Student: What surface of the target does this binder cover? The target is a bacterial metal-sensitive transcriptional regulator, and the design is a 68-residue minibinder.

Target sequence: MIEDIKRRALHRARILEGQMRGLEKMIENEDYCIDILTQSLSIQKSLGSLNKLLVDNHLQTHVTEMFEAGGAARETAIAELLKVFELNNNRG

Starting binder: MSEAEKPLLVRVLQLIMAKTAEAVKEEGLSEEEAEKFFRDGIAKYDELAKESDDPDEVYRKMEEYFNQ

Predicted complex (target, then binder):
């Protein structure tokens, strides 16, 4: 993993941990349902940002190497990118 | 900007992923249609990369491809 990306990803993961703890407390306290939902959606956006960093690292490291290798390695890289895309877009 | 300094391949793959996601949301593509859309984008990149060694020209033409 690229060192700069790792540092940024760890930072975002720590933010997510705090956001989850906040969500837990809001549920425990039976806060207003829209406020709880808003926090949950904010966590979803924060996860999205983390995922973009991880995809960026994968593109710059493994995907680049696999495309340079060509053939079966290139097809594997494409299939893996499609899997990430399906997981990111599959809401159900 | 540092993202603009990324290798052409990385920039193009990021563009293809973003455009495929837009098409899925706006046109309601099935998983099979989204895969075809994504792979068609990669095939277009292969075509354009054979025609030009200028990364900015290839990227610009990829953008034009998605705007048709």
């Amino acid at each position: 993993m690229i060192e700069d990306i790792k540092r940024r990803a760890l930072h975002r993961a720590r933010i997510l941990e705090g956001q989850m703890r906040g969500l837990e407390k809001m549920i425990e306290n039976e806060d207003y349902c829209i406020d709880i939902l808003t926090q949950s959606l904010s966590i979803q956006k924060s996860l999205g940002s983390l995922n973009k960093l991880l995809v960026d690292n994968h593109l710059q490291t493994h995907v680049t190497e696999m495309f340079e290798a060509g053939g079966a390695a290139r097809e594997t890289a494409i299939a893996e990118l499609l899997k990430v895309f399906e997981l990111n877009n599959n809401r159900g | 900007m540092s993202e603009a300094e990324k290798p052409l391949l990385v920039r193009v793959l990021q563009l293809i992923m973003a455009k495929t996601a837009e098409a899925v949301k706006e046109e309601g593509l099935s998983e099979e249609e989204a895969e075809k859309f994504f792979r068609d984008g990669i095939a277009k990149y292969d075509e354009l990369a054979k025609e030009s060694d200028d990364p900015d020209e290839v990227y610009r033409k990829m953008e034009e491809y998605f705007n048709q």

Tutor: It covers a helical surface where hydrophobic Leu59, Phe67, Ile78, Leu81, Leu82 and Phe85 lie among charged residues such as Asp56, Arg74, Glu75 and Glu86. The binder lays two helices against it. All structures and binding outcomes here are computed rather than measured.

Student: Could Leu13→Tyr give the binder a tighter hold on the target?

Tutor: No, a far looser hold is predicted. Leu13, on the binder's first helix, nestles against the target's Leu59, Phe67 and Leu81. Tyrosine's larger ring and polar hydroxyl may fit poorly there, though the variant has no reliable pose to confirm that. The starting design remains the current lead.

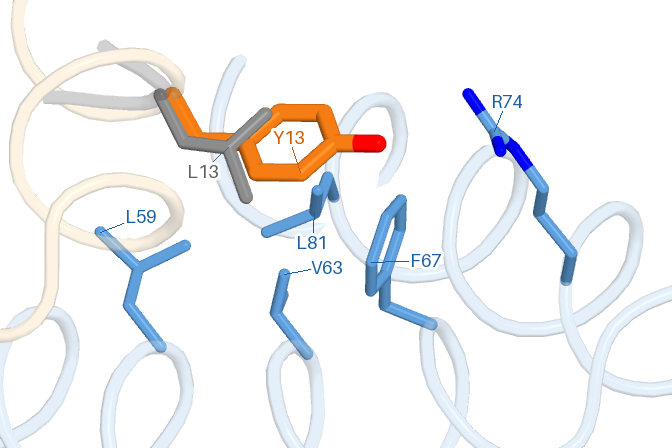
Leu13→Tyr, with the old side chain gray, the new one orange, and target residues including Leu59, Phe67 and Leu81 blue. Only one of the repeated predictions is pictured each time, with dashes for its possible hydrogen bonds; the description keeps to bonds found in a majority of the models.

Student: Might a variant with Gln14→His, Arg39→Lys, Ile42→Val and Asp46→Lys bind more poorly?

Tutor: Yes, far poorer binding is expected, so the changes are dropped. In the lead, Gln14 hydrogen-bonds to the target's Asp56. On the second helix, Ile42 touches the target's Ile78, while Arg39 and Asp46 form salt bridges with its Glu75 and Arg74. Lysine at 46 could repel Arg74, but with four changes and no dependable pose, the blame cannot be assigned.

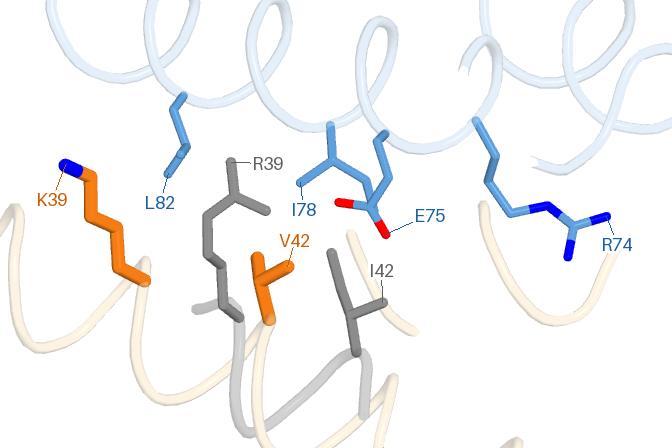
Arg39→Lys and Ile42→Val, with the target's Arg74, Glu75, Ile78 and Leu82.

Student: Assume Lys6→Ser, Val10→Ile, Glu31→Thr and Ile42→Arg are introduced. Is binding predicted to drop?

Tutor: Yes, it is predicted to drop steeply, and the lead stays. Lys6 normally pairs with the target's Asp56, and Val10 rests on its Leu59 and Gln60. The variant cannot be placed with confidence. A charged arginine beside the target's hydrophobic Ile78 is one plausible cause among several.

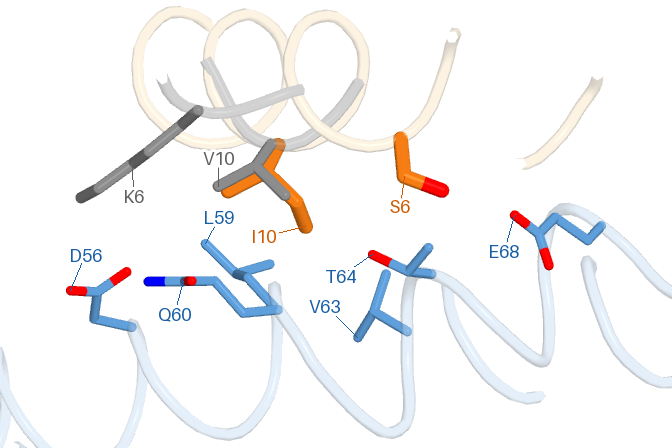
Val10→Ile and Lys6→Ser laid onto the earlier design's pose, with target residues including Asp56, Leu59 and Gln60.

Student: Does Gln14→His alone bind more tightly or more loosely than the current lead?

Tutor: Neither; it is predicted to bind about as well, and is not kept. Histidine preserves this first-helix position's hydrogen bond to the target's Asp56 and its contact with Leu59, and also leans against Asp56. That suggests the earlier loss involving His14 depends on the changes accompanying it.

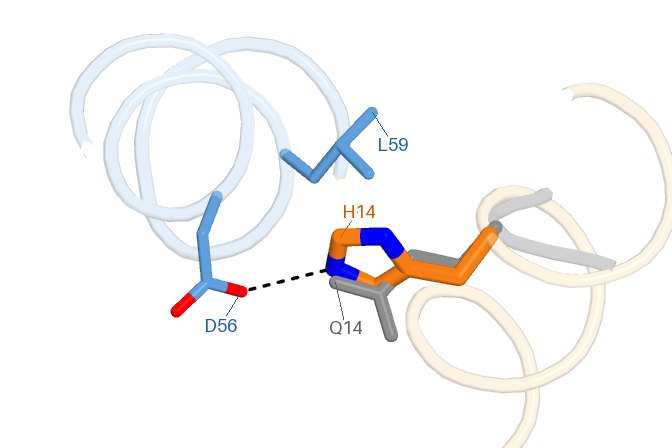
Gln14→His, with the target's Asp56 and Leu59.

Student: Tell me whether Leu9→Thr, Gln14→Arg, Ala21→Val and Phe38→Met together affect binding.

Tutor: They seem to: predicted binding weakens, so none carries forward. In the lead, Leu9 meets the target's Phe67, Ala21 its Phe85, and Phe38 its Leu81 and Leu82. A small polar threonine or a flexible methionine might cover these hydrophobic partners less well, but the pose is uncertain and no change is isolated.

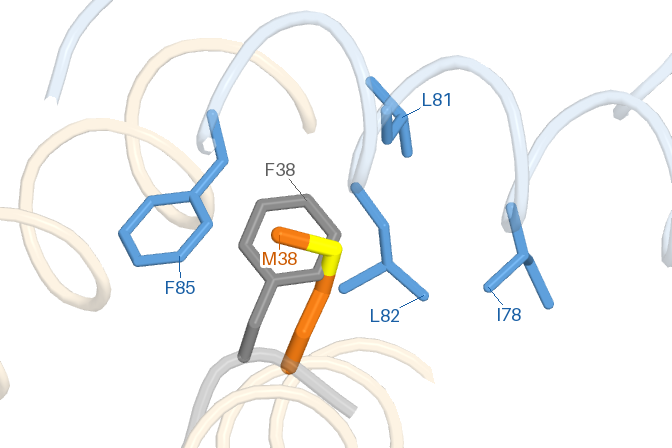
Phe38→Met, with the target's Ile78, Leu81, Leu82 and Phe85.

Student: If the next step is Glu31→Asp, what outcome would you anticipate?

Tutor: Essentially no change in predicted binding, and the lead stands. Glu31, on the second helix, sits near the target's Glu86, another negative charge. The shorter aspartate makes no lasting contact. Since withdrawing brings no benefit, the repulsion probably costs little.

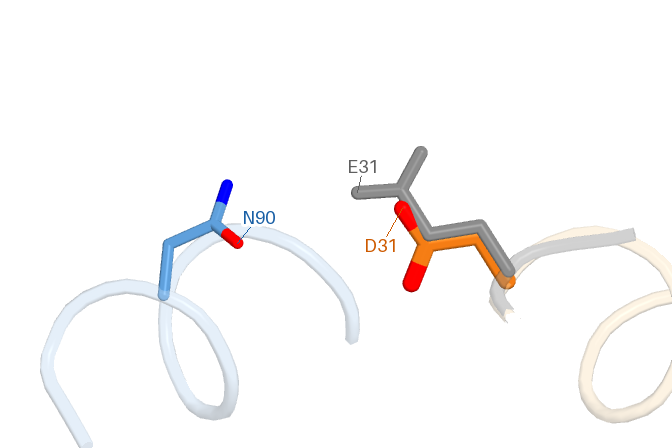
Glu31→Asp, with the target's Asn90.

Student: Could Asp46→Ala tighten the hold?

Tutor: No, the computed hold is looser, so Asp46 stays. Alanine has no carboxylate to pair with the target's Arg74, and the variant lacks a trustworthy pose. Because this change comes alone, it is good reason to infer that the salt bridge contributes.

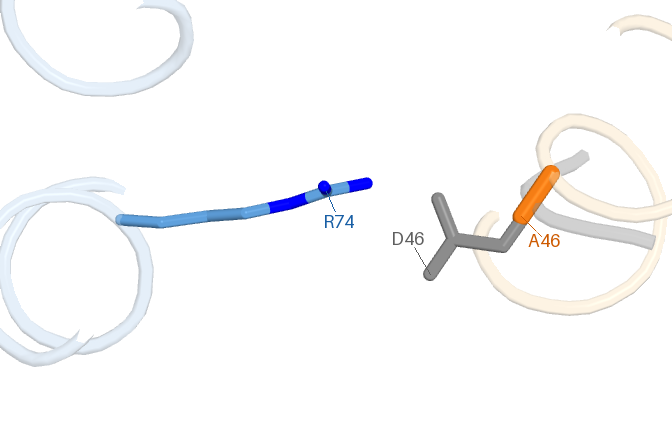
Asp46→Ala, with the target's Arg74.

Student: Might Leu13→Ala be expected to bind more poorly?

Tutor: Yes, poorer binding is expected, and leucine is retained. Where leucine reaches the target's Leu59, Phe67 and Leu81, alanine touches only Val63. Other contacts on the first helix shift too: Leu9 gains the target's Val63, Met17 trades its Val55 contact for Leu59 and Phe85, and Val24 loses Phe85. Alanine seems too small for a site where tyrosine may be too bulky or polar.

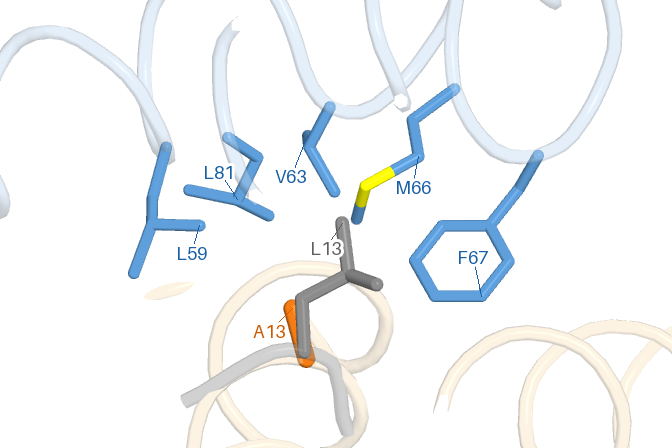
Leu13→Ala, with target residues including Leu59, Val63, Phe67 and Leu81.

Student: Assume Lys6→Glu, Glu31→Leu, Ile42→Glu and Asp46→Ala go in together. Does predicted binding drop?

Tutor: Yes, it is predicted to fall sharply, leaving the lead unchanged. No convincing pose emerges. Besides removing Asp46, which is costly by itself, this step puts a negative charge where Lys6 faces the target's Asp56 and another where Ile42 meets its hydrophobic Ile78. Either could add to the loss.

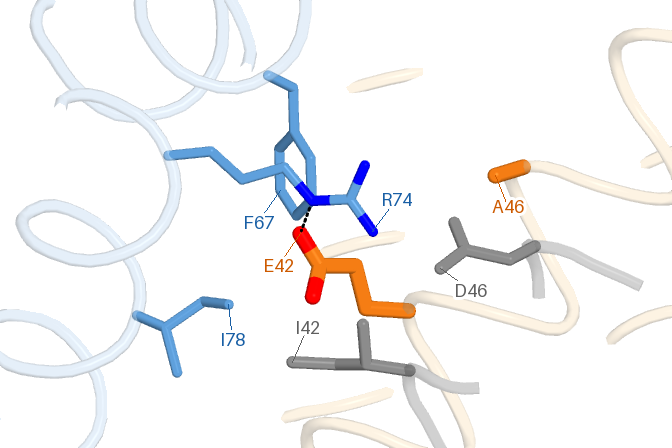
Ile42→Glu and Asp46→Ala, with the target's Phe67, Arg74 and Ile78.

Student: Is the Glu31→Phe variant a tighter or looser binder than the current lead?

Tutor: Neither; modelled binding is about equal, so it is set aside. Phenylalanine removes the like-charge pairing and lies against the target's Leu82 and Glu86, while the binder's Phe38 picks up the target's Ile78. Extra contacts evidently need not improve a design.

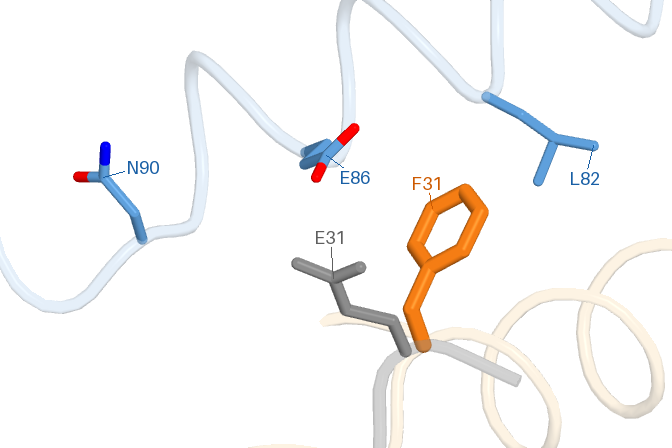
Glu31→Phe, with the target's Leu82, Glu86 and Asn90.

Student: Tell me whether Lys25→Glu affects binding.

Tutor: It doesn't appear to in the predictions, and it is not adopted. Neither side chain at this first-helix position touches the target consistently, which may be why reversing the charge is tolerated.

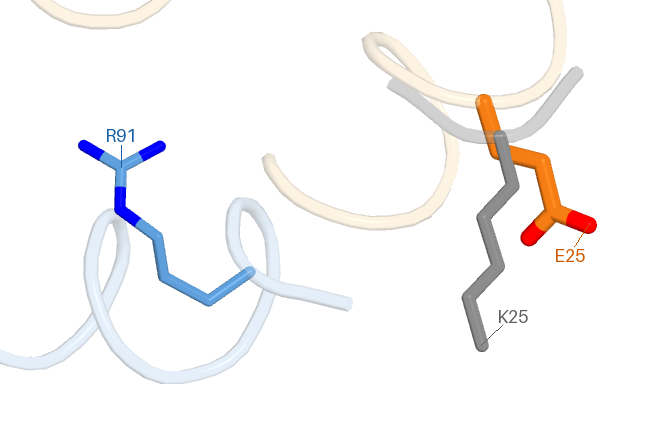
Lys25→Glu, with the target's Arg91.

Student: What would you anticipate from Gln14→His, Thr20→Met, Lys25→Arg and Asp53→Lys together?

Tutor: An improvement in predicted binding, and all four enter the current lead. On the first helix, Thr20 touches only the target's Phe85, whereas the longer, hydrophobic methionine reaches Leu82 as well. His14 keeps the hydrogen bond to the target's Asp56, and neither position 25 nor loop position 53 makes steady contact. Elsewhere, Phe38 gains the target's Ile78 and Ile42 its Phe67, while Leu13 loses the target's Phe67 and Leu81, and Met17 its Val55 contact. Met20 is an appealing explanation, since His14 alone is neutral, but its share cannot be separated out.

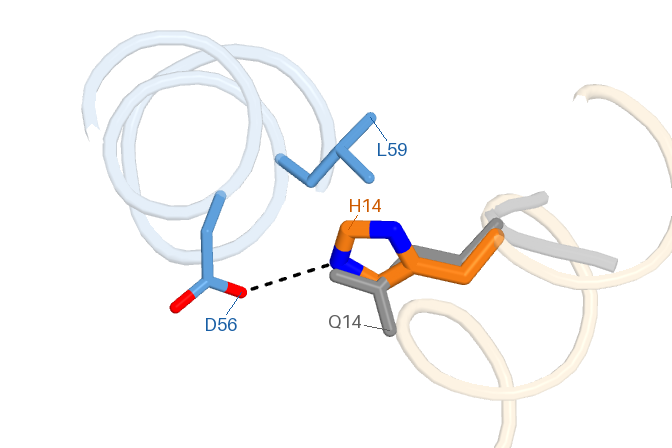
Gln14→His, with the target's Asp56 and Leu59.

Student: Could Glu27→Gln give this lead a tighter hold?

Tutor: No, the predicted hold stays similar, and Glu27 remains. This first-helix position has no stable partner on the target before or after, so its charge probably matters little.

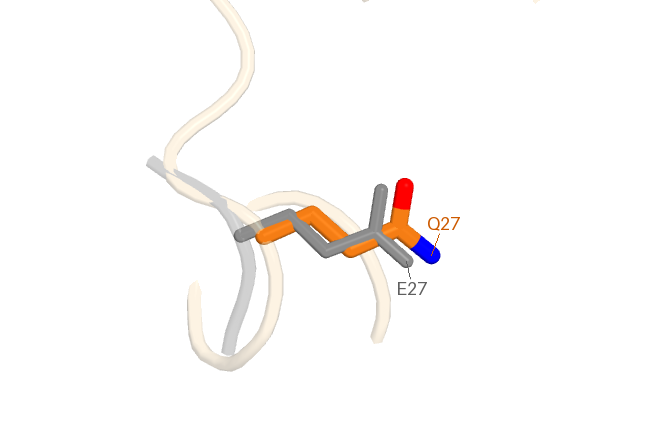
Glu27→Gln, with no target residue near enough to be drawn.

Student: Might Pro7→Lys bind more poorly?

Tutor: No; it is predicted to bind far better, and becomes the current lead. Neither residue at 7 makes steady contact with the target. However, the binder's Met1 now settles against the target's Thr64 and Glu68, with a backbone hydrogen bond to Glu68, while the binder's Lys6 loses its salt bridge to Asp56. Proline restricts the backbone and lacks an amide hydrogen, so replacing it may let the start of the first helix adjust, though the contacts do not establish that.

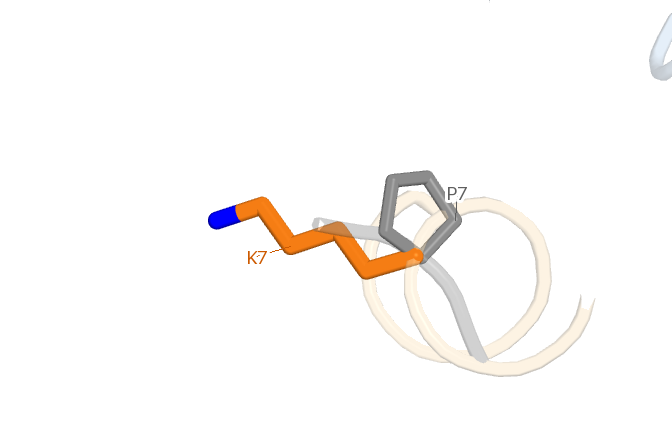
Pro7→Lys, with no target residue near enough to be drawn.

Student: Assume His14→Gln, Met20→Thr, Val24→Ala and Glu31→Lys are introduced. Is binding predicted to drop?

Tutor: Yes, it is predicted to drop, so the lead holds. Gln14 still hydrogen-bonds to the target's Asp56, but Thr20 no longer reaches its Leu82, and Ala24 gives up Phe85 and only grazes Asn89. The target's Phe67 also trades the binder's Ile42 for Leu13. Lys31 gains a salt bridge with the target's Glu86, yet thinner hydrophobic coverage may outweigh it. No single change can be blamed.

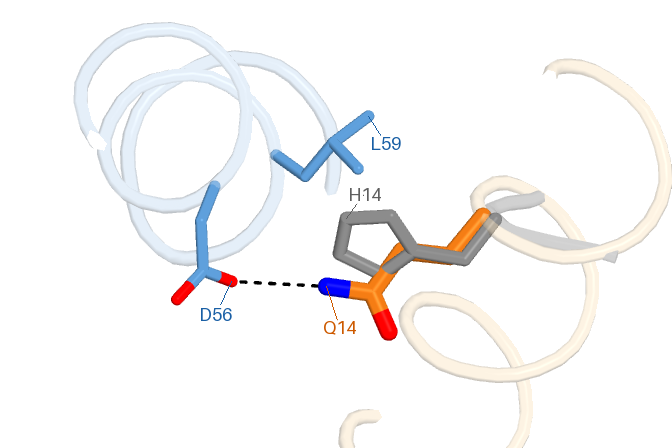
His14→Gln, with the target's Asp56 and Leu59.

Student: Does Leu13→Gln bind more tightly or more loosely than the current lead?

Tutor: Far more loosely, by prediction, so it is discarded. Leu13 in this lead contacts just the target's Leu59, yet with glutamine there is no reliable pose. A polar amide probably suits these hydrophobic surroundings poorly.

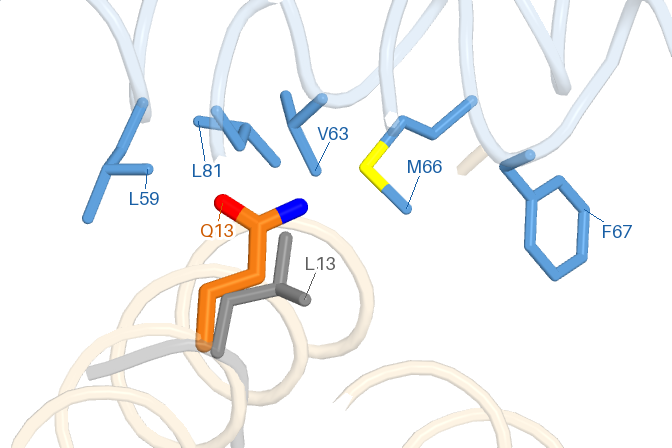
Leu13→Gln, with target residues including Leu59, Val63, Phe67 and Leu81.

Student: Which design is best overall?

Tutor: The one carrying Pro7→Lys, Gln14→His, Thr20→Met, Lys25→Arg and Asp53→Lys. It is predicted to bind far better than the start, with a confidently modelled interface.

Final binder: MSEAEKKLLVRVLHLIMAKMAEAVREEGLSEEEAEKFFRDGIAKYDELAKESKDPDEVYRKMEEYFNQ

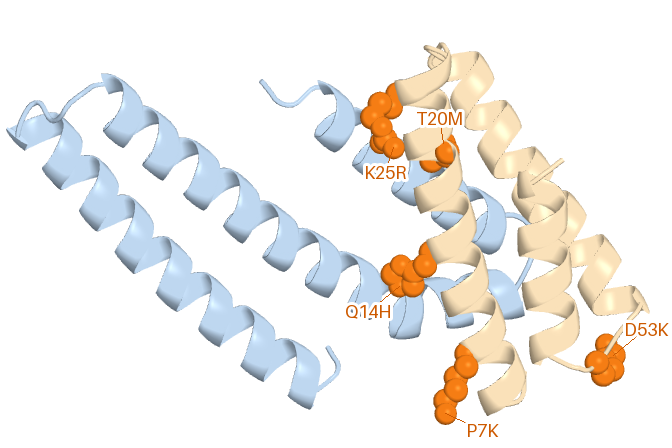
The final complex, with the target pale blue, the binder pale orange, and side chains that differ from the start as orange spheres.

Student: What does this target want from a binder?

Tutor: The predictions favor a hydrophobic face spanning both helices. On the first, Leu9, Val10 and Leu13 cover the target around Leu59 and Phe67, while Met20, Ala21 and Val24 gather around its Phe85. On the second, Phe38 and Ile42 cover the patch around the target's Ile78. The evidence is clearest for leucine at 13, since the others change only in groups.

They also favor aspartate at 46 facing the target's Arg74, and lysine over proline at 7. Either glutamine or histidine at 14 can hydrogen-bond to the target's Asp56, and the best design keeps Arg39 paired with its Glu75. Positions 25, 27 and 31 tolerate the single changes tried. The predictions argue against small, bulky or polar replacements at 13, against losing the acid at 46 and, less certainly, against a charge at 42 or shorter side chains at 20 and 24.